# Side-chain replacements in a minibinder against a Pontibacter SH3b domain-containing protein

Target, from a Pontibacter SH3b domain-containing protein: MTCSFFCLSSCSGGGNDVQDGEQVTIASETGQPTPLPADVIYSAKPLINGRLYSKPNFEASSLAYFDTAQSIHILDTSNTMFVRARILQDTSSYTGYVPKTILPEQKQ

Starting minibinder, 90 residues: NFAHATARKRRLLKAARRLARKFKALADEVGYENEDVRGLSLFFGELMGDLLDNVQDPNASDDTVETYYRIMEKVEALLLDVLAAYRAAQ

A model of the two together, with the target as the first chain:
Amino acid sequence: MTCSFFCLSSCSGGGNDVQDGEQVTIASETGQPTPLPADVIYSAKPLINGRLYSKPNFEASSLAYFDTAQSIHILDTSNTMFVRARILQDTSSYTGYVPKTILPEQKQ
Amino acid sequence: NFAHATARKRRLLKAARRLARKFKALADEVGYENEDVRGLSLFFGELMGDLLDNVQDPNASDDTVETYYRIMEKVEALLLDVLAAYRAAQ
């Protein structure tokens, strides 16, 4: 809305390279990777900028916005279109839904 | 190299046109009042805007163009799933 969601989406193209992996996950990281919390199935970065939805519905309100550097903790994948996910931003934790369409394919 | 970049953008546009036709067919059969159709329409519209900006941007990287192509394939798969679920419920 006032975050100029449309403009942010337009700017996402420049930073949405499919680059996951430890060295790209913010080279500024100084320690060992932290173990994932017990309720997290896996972690991934989005393919493009996006938003965390309050419900598993594209018309739902946005709890937060993120770019391709955002680490997203996946909690539940049972919904066809969305994963239930958690993100950390500026010391705040948000739990909501992210479209599967903007997440990398999960490998075994 | 330039030829490869142009080819990727053409492939992306072709995929986008194919997807738009499939979405219209889905919407005609299922109805725009369906929550999944309505929500996908919003997502698809926003995605198309970003896609066109990247196609027109001569500085867009090959990785960026390829990423949008991957996303288009994922959206198409969701459209097919919505259609299959709707038909199974009829």

All structures and effects on binding described here were computed, and none was measured.

The site lay mostly on target loops. Binder helix 2 ran across target Asn57, Phe58, Glu59 and Met81, placed Phe43 against target Phe58, Thr101 and Ile102, and formed salt bridges from Arg38 to target Glu59 and from Glu46 to target Arg51. Binder helix 3 covered target Leu47, Ile48, Thr80, Met81 and Thr101, with its Arg70 and Lys74 paired with target Glu105.

Every replacement was made in the binder. Each variant was compared with the parent sequence, meaning the best design at that point.

## Leu12Ile

Leu12, in helix 1, had no steady contact with the target. The Leu12Ile replacement was predicted to boost affinity, and the variant became the parent sequence. Ile12 also stayed off the interface, so the contacts did not explain the gain. An indirect effect on helix packing was one possibility.

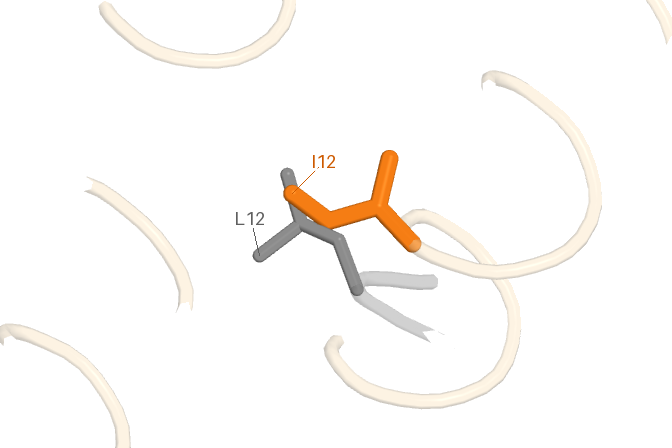
Leu12Ile, with the old side chain in gray and the new in orange; target residues, blue in the close-ups, are too distant to appear here. These views use one predicted model apiece and draw its polar contacts as dashes; a bond that most other predictions lack is treated as absent in the text.

## Ile71Lys

Ile71, in helix 3, rested against target Leu47 and Ile48. Carrying Ile71Lys, the binder was expected to attach far less firmly, and the replacement was dropped. The variant could not be placed reliably on the target, probably because this hydrophobic patch offered nothing to offset the burial of a charge.

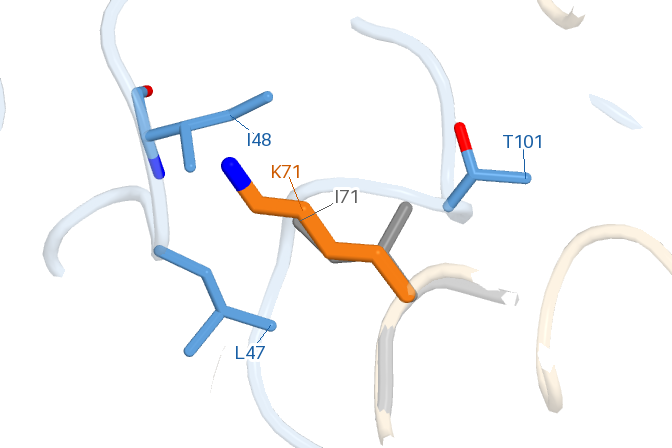
Ile71Lys, laid onto the parent's pose, with target Leu47, Ile48 and Thr101.

## Gly39Trp, Phe43Trp and Leu78His

In helix 2, Gly39 grazed target Phe58, while Phe43 met Phe58, Thr101 and Ile102. Leu78, in helix 3, covered target Thr80, Met81 and Thr101. The variant was predicted to lose much of its affinity and was set aside. No dependable binding geometry emerged. The tryptophans may have crowded target Phe58, or histidine may have spoiled a nonpolar contact, but these effects could not be separated.

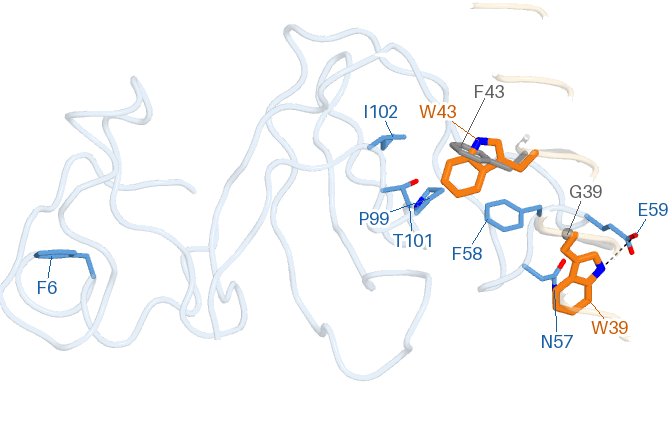
Phe43Trp and Gly39Trp near target Asn57, Phe58, Glu59, Pro99, Thr101 and Ile102.

## Glu46Lys, Ile71Met and Lys74Val

Glu46 paired with target Arg51, and Ile71 touched target Leu47 and Ile48. Lys74 lay along target Thr101, formed a salt bridge with Glu105 and hydrogen-bonded to the Leu103 backbone. Binding was expected to decrease sharply relative to the parent sequence, which was retained. The variant's position on the target was uncertain. Putting a positive charge near target Arg51 and removing the polar contacts of binder Lys74 were both plausible costs.

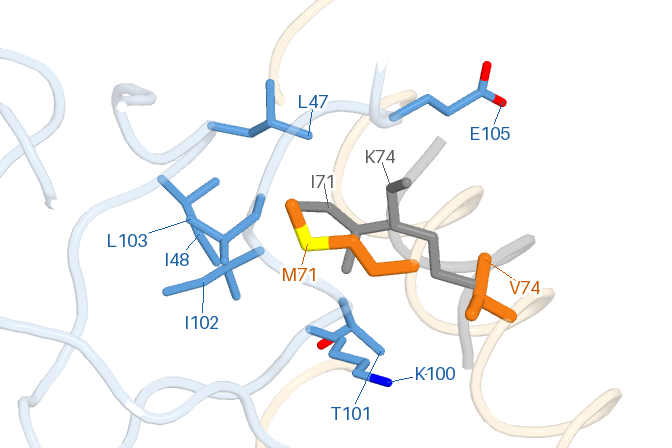
Lys74Val and Ile71Met with target Leu47, Ile48, Thr101, Leu103 and Glu105.

## Leu42Tyr

Leu42, in helix 2, leaned on target Glu59. The Leu42Tyr replacement compromised predicted affinity and was not kept. Tyr42 still touched the same residue, so no lost contact accounted for the decline. A large aromatic ring may have fitted this spot less well than a compact aliphatic side chain.

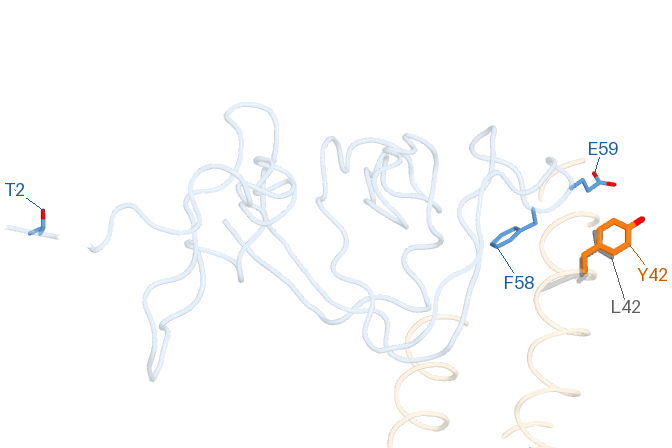
Leu42Tyr beside target Thr2, Phe58 and Glu59.

## Leu42Val, Arg70Val and Ile71Phe

Leu42 contacted target Glu59, Arg70 touched target Leu47 and paired with Glu105, and Ile71 met target Leu47 and Ile48. With these replacements, the binder was expected to attach much less firmly, and the parent sequence stood. No well-defined complex was obtained. Valine's low helix propensity, the loss of arginine's charge or the bulk of phenylalanine could each have contributed.

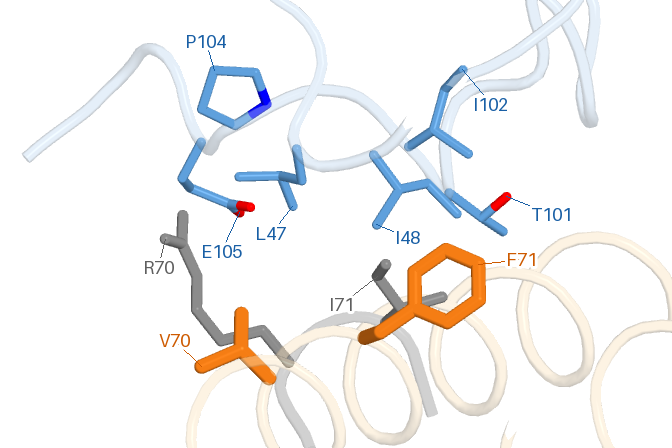
Ile71Phe and Arg70Val with target Leu47, Ile48, Thr101, Ile102 and Glu105.

## Arg38Lys, Gly39Leu and Phe43Trp

Arg38 formed a salt bridge with target Glu59, Gly39 lay at the edge of target Phe58, and Phe43 sat among target Phe58, Thr101 and Ile102. The variant showed a large loss of computed affinity and was discarded. It had no reliable placement. Like the earlier variant containing Gly39Trp, it enlarged both positions 39 and 43, suggesting limited room there without showing which mattered.

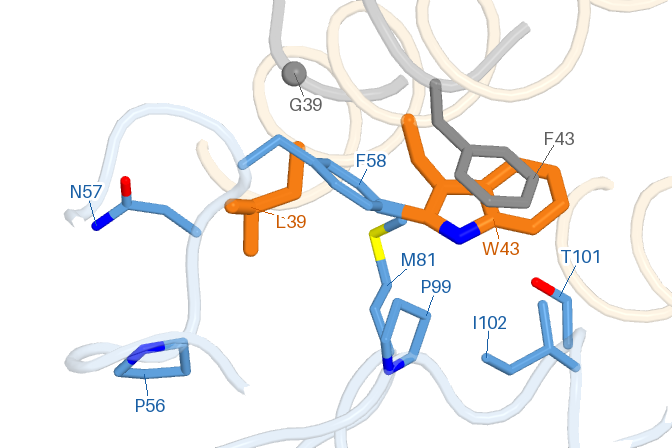
Phe43Trp and Gly39Leu near target Asn57, Phe58, Met81, Pro99 and Thr101.

## Asp53Glu

Asp53, in helix 2, made no persistent target contact. With Asp53Glu, binding was expected to stay level with the parent sequence, which was kept. Glu53 found no steady partner either, so lengthening the side chain at constant charge apparently mattered little.

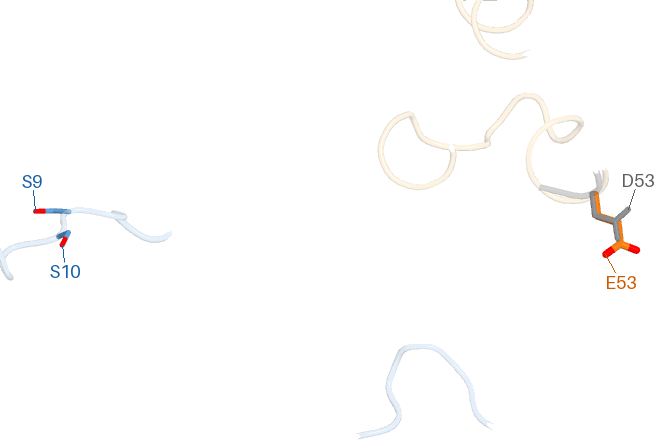
Asp53Glu with target Ser9 and Ser10.

## Asp36Met

Asp36, early in helix 2, lay against target Met81. The Asp36Met replacement was predicted to compromise affinity severely and was rejected. Met36 still touched target Met81, leaving the loss unexplained by contacts. Aspartate often stabilizes the first turn of a helix, and that role may have outweighed any benefit of a more hydrophobic side chain.

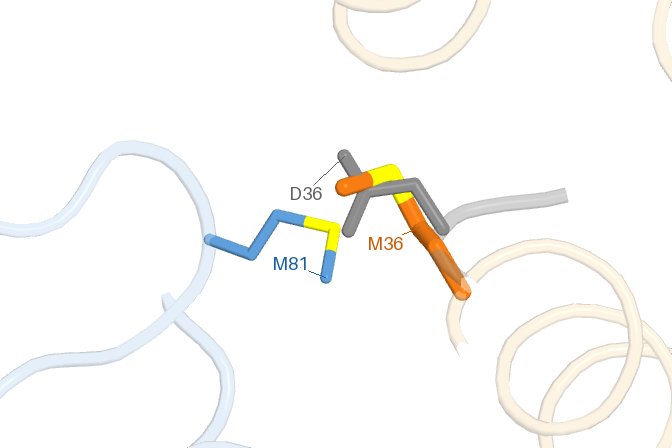
Asp36Met beside target Met81.

## Arg21Lys

Arg21 sat in helix 1, off the interface. Carrying Arg21Lys, the binder was expected to attach about as firmly as before, and the parent sequence was unchanged. Lys21 likewise had no target partner, consistent with a neutral exchange of positive side chains.

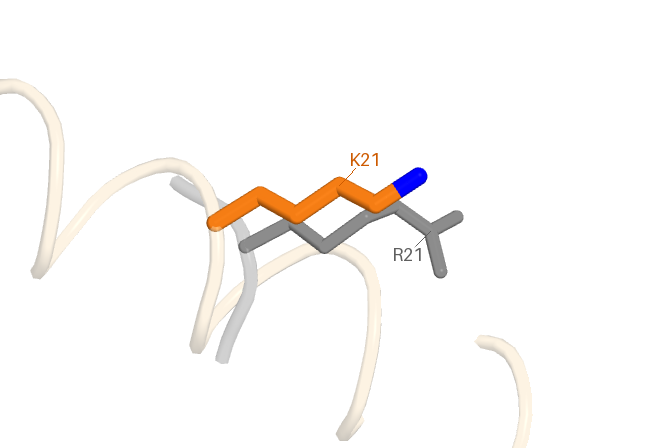
Arg21Lys, with no target residue near enough to be drawn.

## Gly49Ala

Gly49, in helix 2, had no lasting contact with the target. The Gly49Ala variant was predicted to keep the affinity of the parent sequence and was not adopted. Ala49 added no contact. Alanine generally favors a helix more than glycine does, but no benefit was evident here.

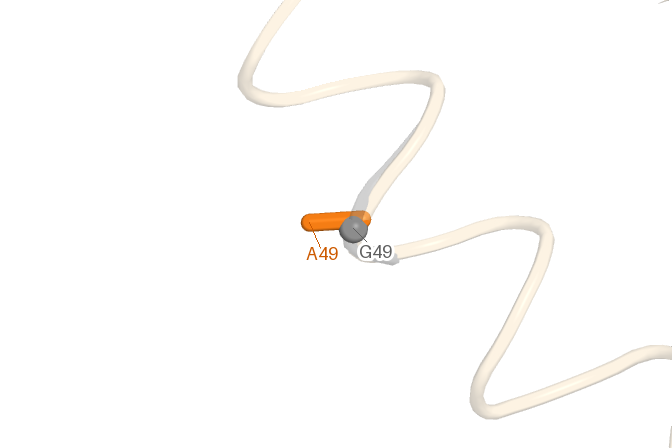
Gly49Ala, with no target residue within drawing range.

## Glu35Ser, Gly39Tyr and Ile71Met

In the parent sequence, Glu35 and Gly39 only brushed target Asn57 and Phe58, respectively, while Ile71 rested on target Leu47 and Ile48. Binding was expected to decrease greatly, and the variant was dropped. Its bound orientation was unresolved. A large residue at position 39 again accompanied a heavy loss, which suggested crowding, but Ile71Met had also appeared in a poorly ranked variant.

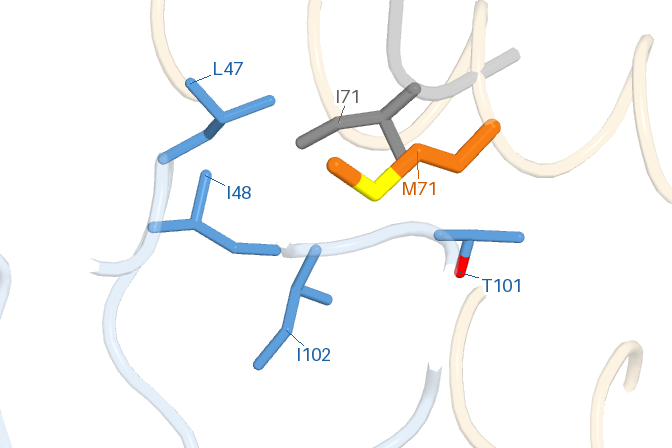
Ile71Met with target Leu47, Ile48, Thr101 and Ile102.

## Ala3Pro, Leu26Val and Leu80Lys

Ala3 lay in the N-terminal loop, Leu26 in helix 1 and Leu80 in helix 3, none in steady contact with the target. Together, the replacements boosted predicted affinity, and the variant became the parent sequence, retaining Leu12Ile.

The new residues did not engage the target either, but the interface shifted. Binder Phe43 exchanged target Thr101 and Ile102 for Pro99, while binder Ile71 gained target Thr101 and Ile102. Binder Arg38 lost its close packing with target Glu59 but kept the salt bridge. The helices may have settled differently on the site, although no single replacement could be credited.

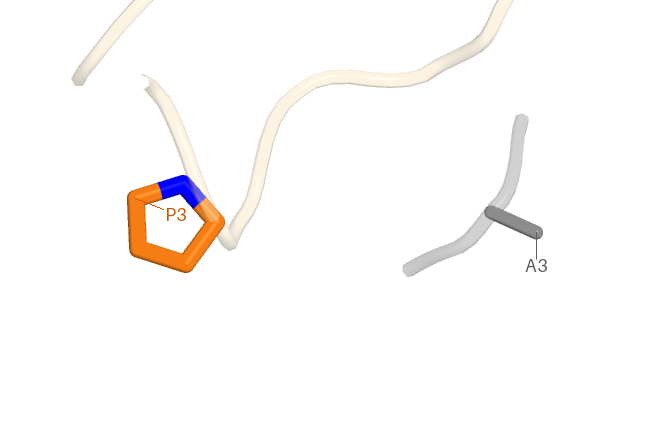
Ala3Pro, with the earlier binder laid onto the variant's pose and no target residue close enough to be drawn.

## Tyr68Phe

Tyr68, in helix 3, lay against target Ile48. Carrying Tyr68Phe, the binder was expected to attach far less firmly, so tyrosine was kept. Phe68 had no steady target contact, and the preceding shifts at binder Arg38, Phe43 and Ile71 were reversed. The hydroxyl may have helped hold the parent's arrangement, though no hydrogen bond from it to the target was seen.

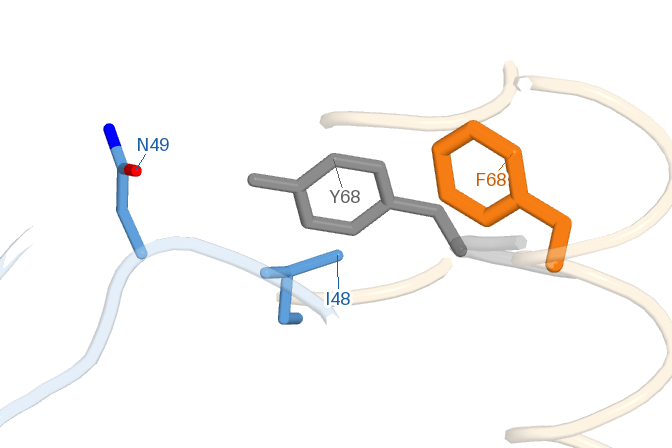
Tyr68Phe beside target Ile48 and Asn49.

## Glu35Tyr, Phe43Met and Val75Ser

Glu35 skimmed target Asn57 and Glu59, Phe43 contacted target Phe58 and Pro99, and Val75, in helix 3, rested on target Thr101. The variant was predicted to lose a great deal of affinity and was not carried forward.

Tyr35 hydrogen-bonded to the backbone of target Pro56, and Met43 met target Phe58 and Thr101, but Ser75 scarcely reached Thr101. Binder Lys74 regained its bond to the target Leu103 backbone, while binder Leu40 lost target Phe58. The added hydrogen bonds apparently did not compensate for poorer nonpolar packing.

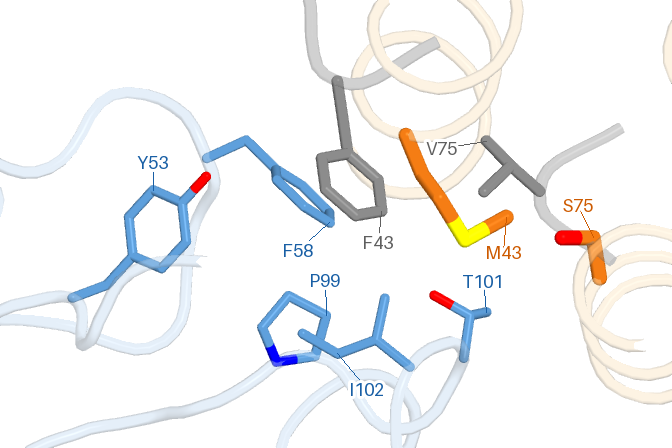
Phe43Met and Val75Ser with target Tyr53, Phe58, Pro99, Thr101 and Ile102.

## Phe43Tyr, Thr67Ile and Lys74Arg

Phe43 touched target Phe58 and Pro99, while in helix 3 Thr67 met target Leu47 and Lys74 met target Thr101. Binding was expected to stay roughly level, and the parent sequence remained. The new residues preserved those contacts. Tyr43 added a hydrogen bond to target Thr101, and Arg74 bonded to the backbone of target Thr101 and Leu103. These bonds may only have repaid the cost of stripping water from the polar groups.

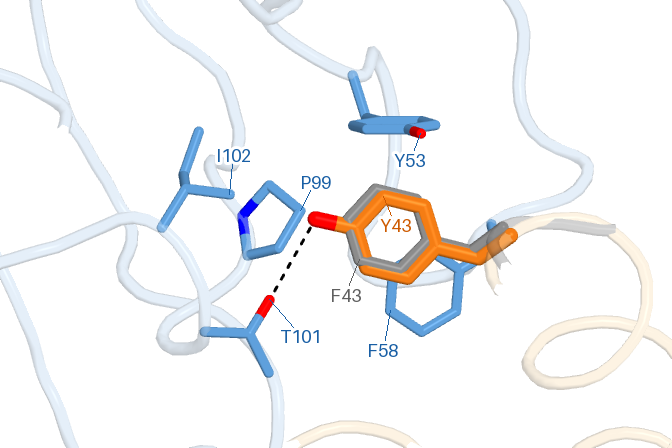
Phe43Tyr among target Tyr53, Phe58, Pro99, Thr101 and Ile102.

## Leu40Met

Leu40, in helix 2, spanned target Phe58 and Met81. The Leu40Met replacement left predicted affinity about the same and was not adopted. Met40 held the same partners, and binder Arg38 again lay closely against target Glu59. A flexible hydrophobic side chain seemed to serve as well as leucine.

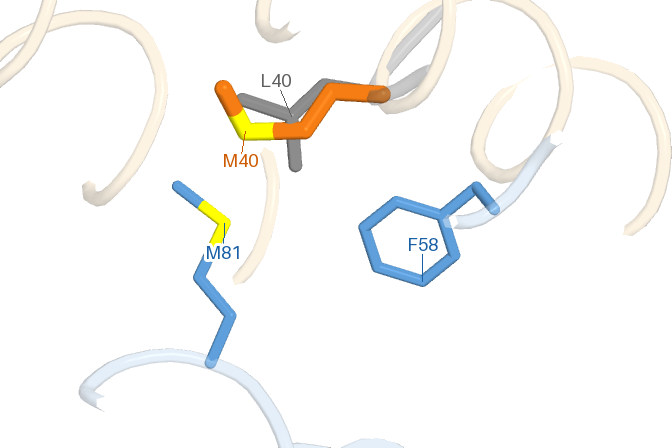
Leu40Met with target Phe58 and Met81.

## Leu40Val, Leu42Ile and Glu46Asp

Leu40 contacted target Phe58 and Met81, Leu42 touched target Glu59, and Glu46 paired with target Arg51. With these replacements, the binder was expected to attach with similar firmness, and the parent sequence stood. Val40 and Ile42 kept their partners, and binder Arg38 gained packing against target Glu59, but the shorter Asp46 lost the salt bridge. That bridge therefore appeared dispensable, at least in this combination.

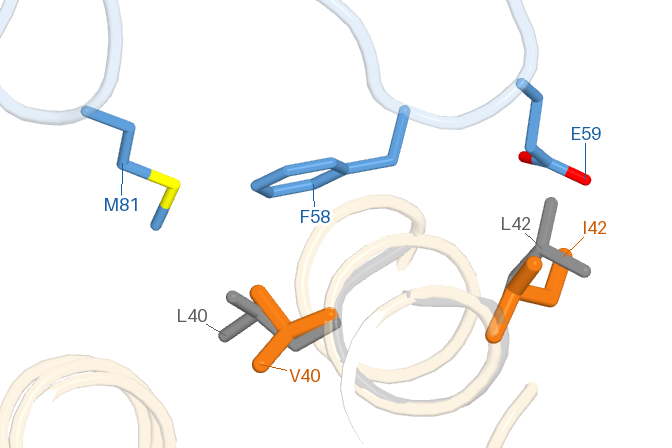
Leu40Val and Leu42Ile with target Phe58, Glu59 and Met81.

## Pro3Phe, Phe43His and Tyr86Lys

Pro3 in the loop and Tyr86 in helix 3 had no steady target partners, whereas Phe43 lay against target Phe58 and Pro99. The variant was predicted to keep about the affinity of the parent sequence and did not replace it. Phe3 and Lys86 stayed off the interface. His43 retained the ring contacts and hydrogen-bonded to target Thr101, suggesting that a smaller, polar ring could also fit.

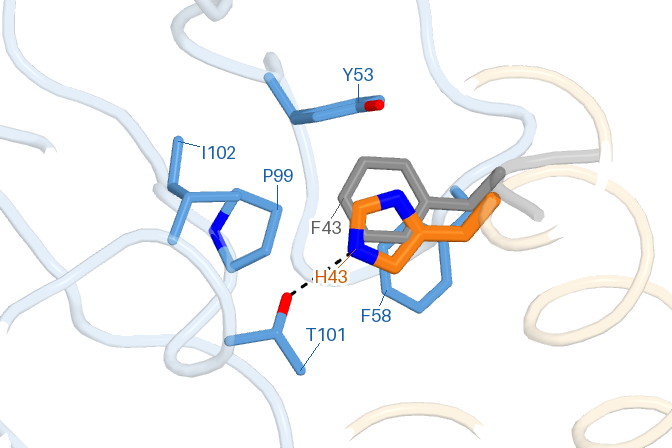
Phe43His among target Tyr53, Phe58, Pro99, Thr101 and Ile102.

## The final design and what the target wants

The best design carried Ala3Pro, Leu12Ile, Leu26Val and Leu80Lys. It had a confidently modelled interface and was predicted to bind far better than the start, although none of these residues made steady contact with the target.

Final sequence: NFPHATARKRRILKAARRLARKFKAVADEVGYENEDVRGLSLFFGELMGDLLDNVQDPNASDDTVETYYRIMEKVEALLKDVLAAYRAAQ

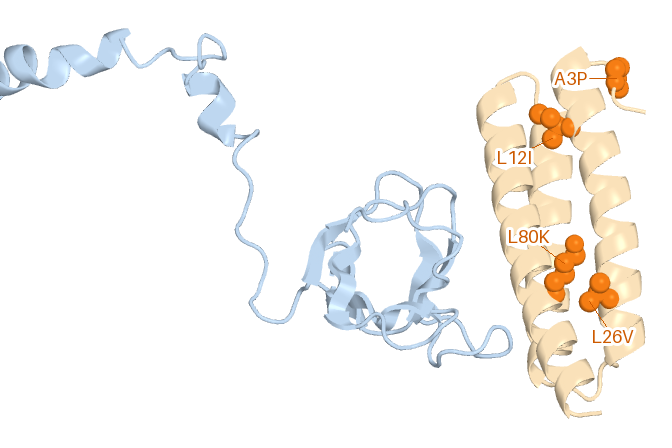
The whole final complex, with the target in pale blue, the binder in pale orange and side chains that differ from the start as orange spheres.

On binder helix 2, the predictions favored a modest aromatic ring at position 43, against target Phe58 and Pro99. Phenylalanine served, and tyrosine and histidine were tolerated alongside other replacements. Position 40 accepted leucine, methionine or valine against target Phe58 and Met81, while position 42 suited leucine or isoleucine beside target Glu59. Aspartate was strongly preferred to methionine at position 36, and Arg38 supplied a salt bridge to target Glu59.

On binder helix 3, the predictions favored Tyr68, hydroxyl included, against target Ile48, and hydrophobic Ile71 against target Ile48, Thr101 and Ile102. Binder Thr67, Lys74, Val75 and Leu78 completed this face, covering target Leu47, Thr101 and Met81, but none was tested alone.

The clearest replacements to avoid were Ile71Lys, Tyr68Phe, Asp36Met and, less severely, Leu42Tyr. Large residues at position 39, tryptophan or methionine at 43, lysine at 46 and serine at 75 were suspect only from combined replacements. Overall, the predictions favored preserving snug nonpolar packing over adding hydrogen bonds, and indicated that positions outside the interface also deserve attention.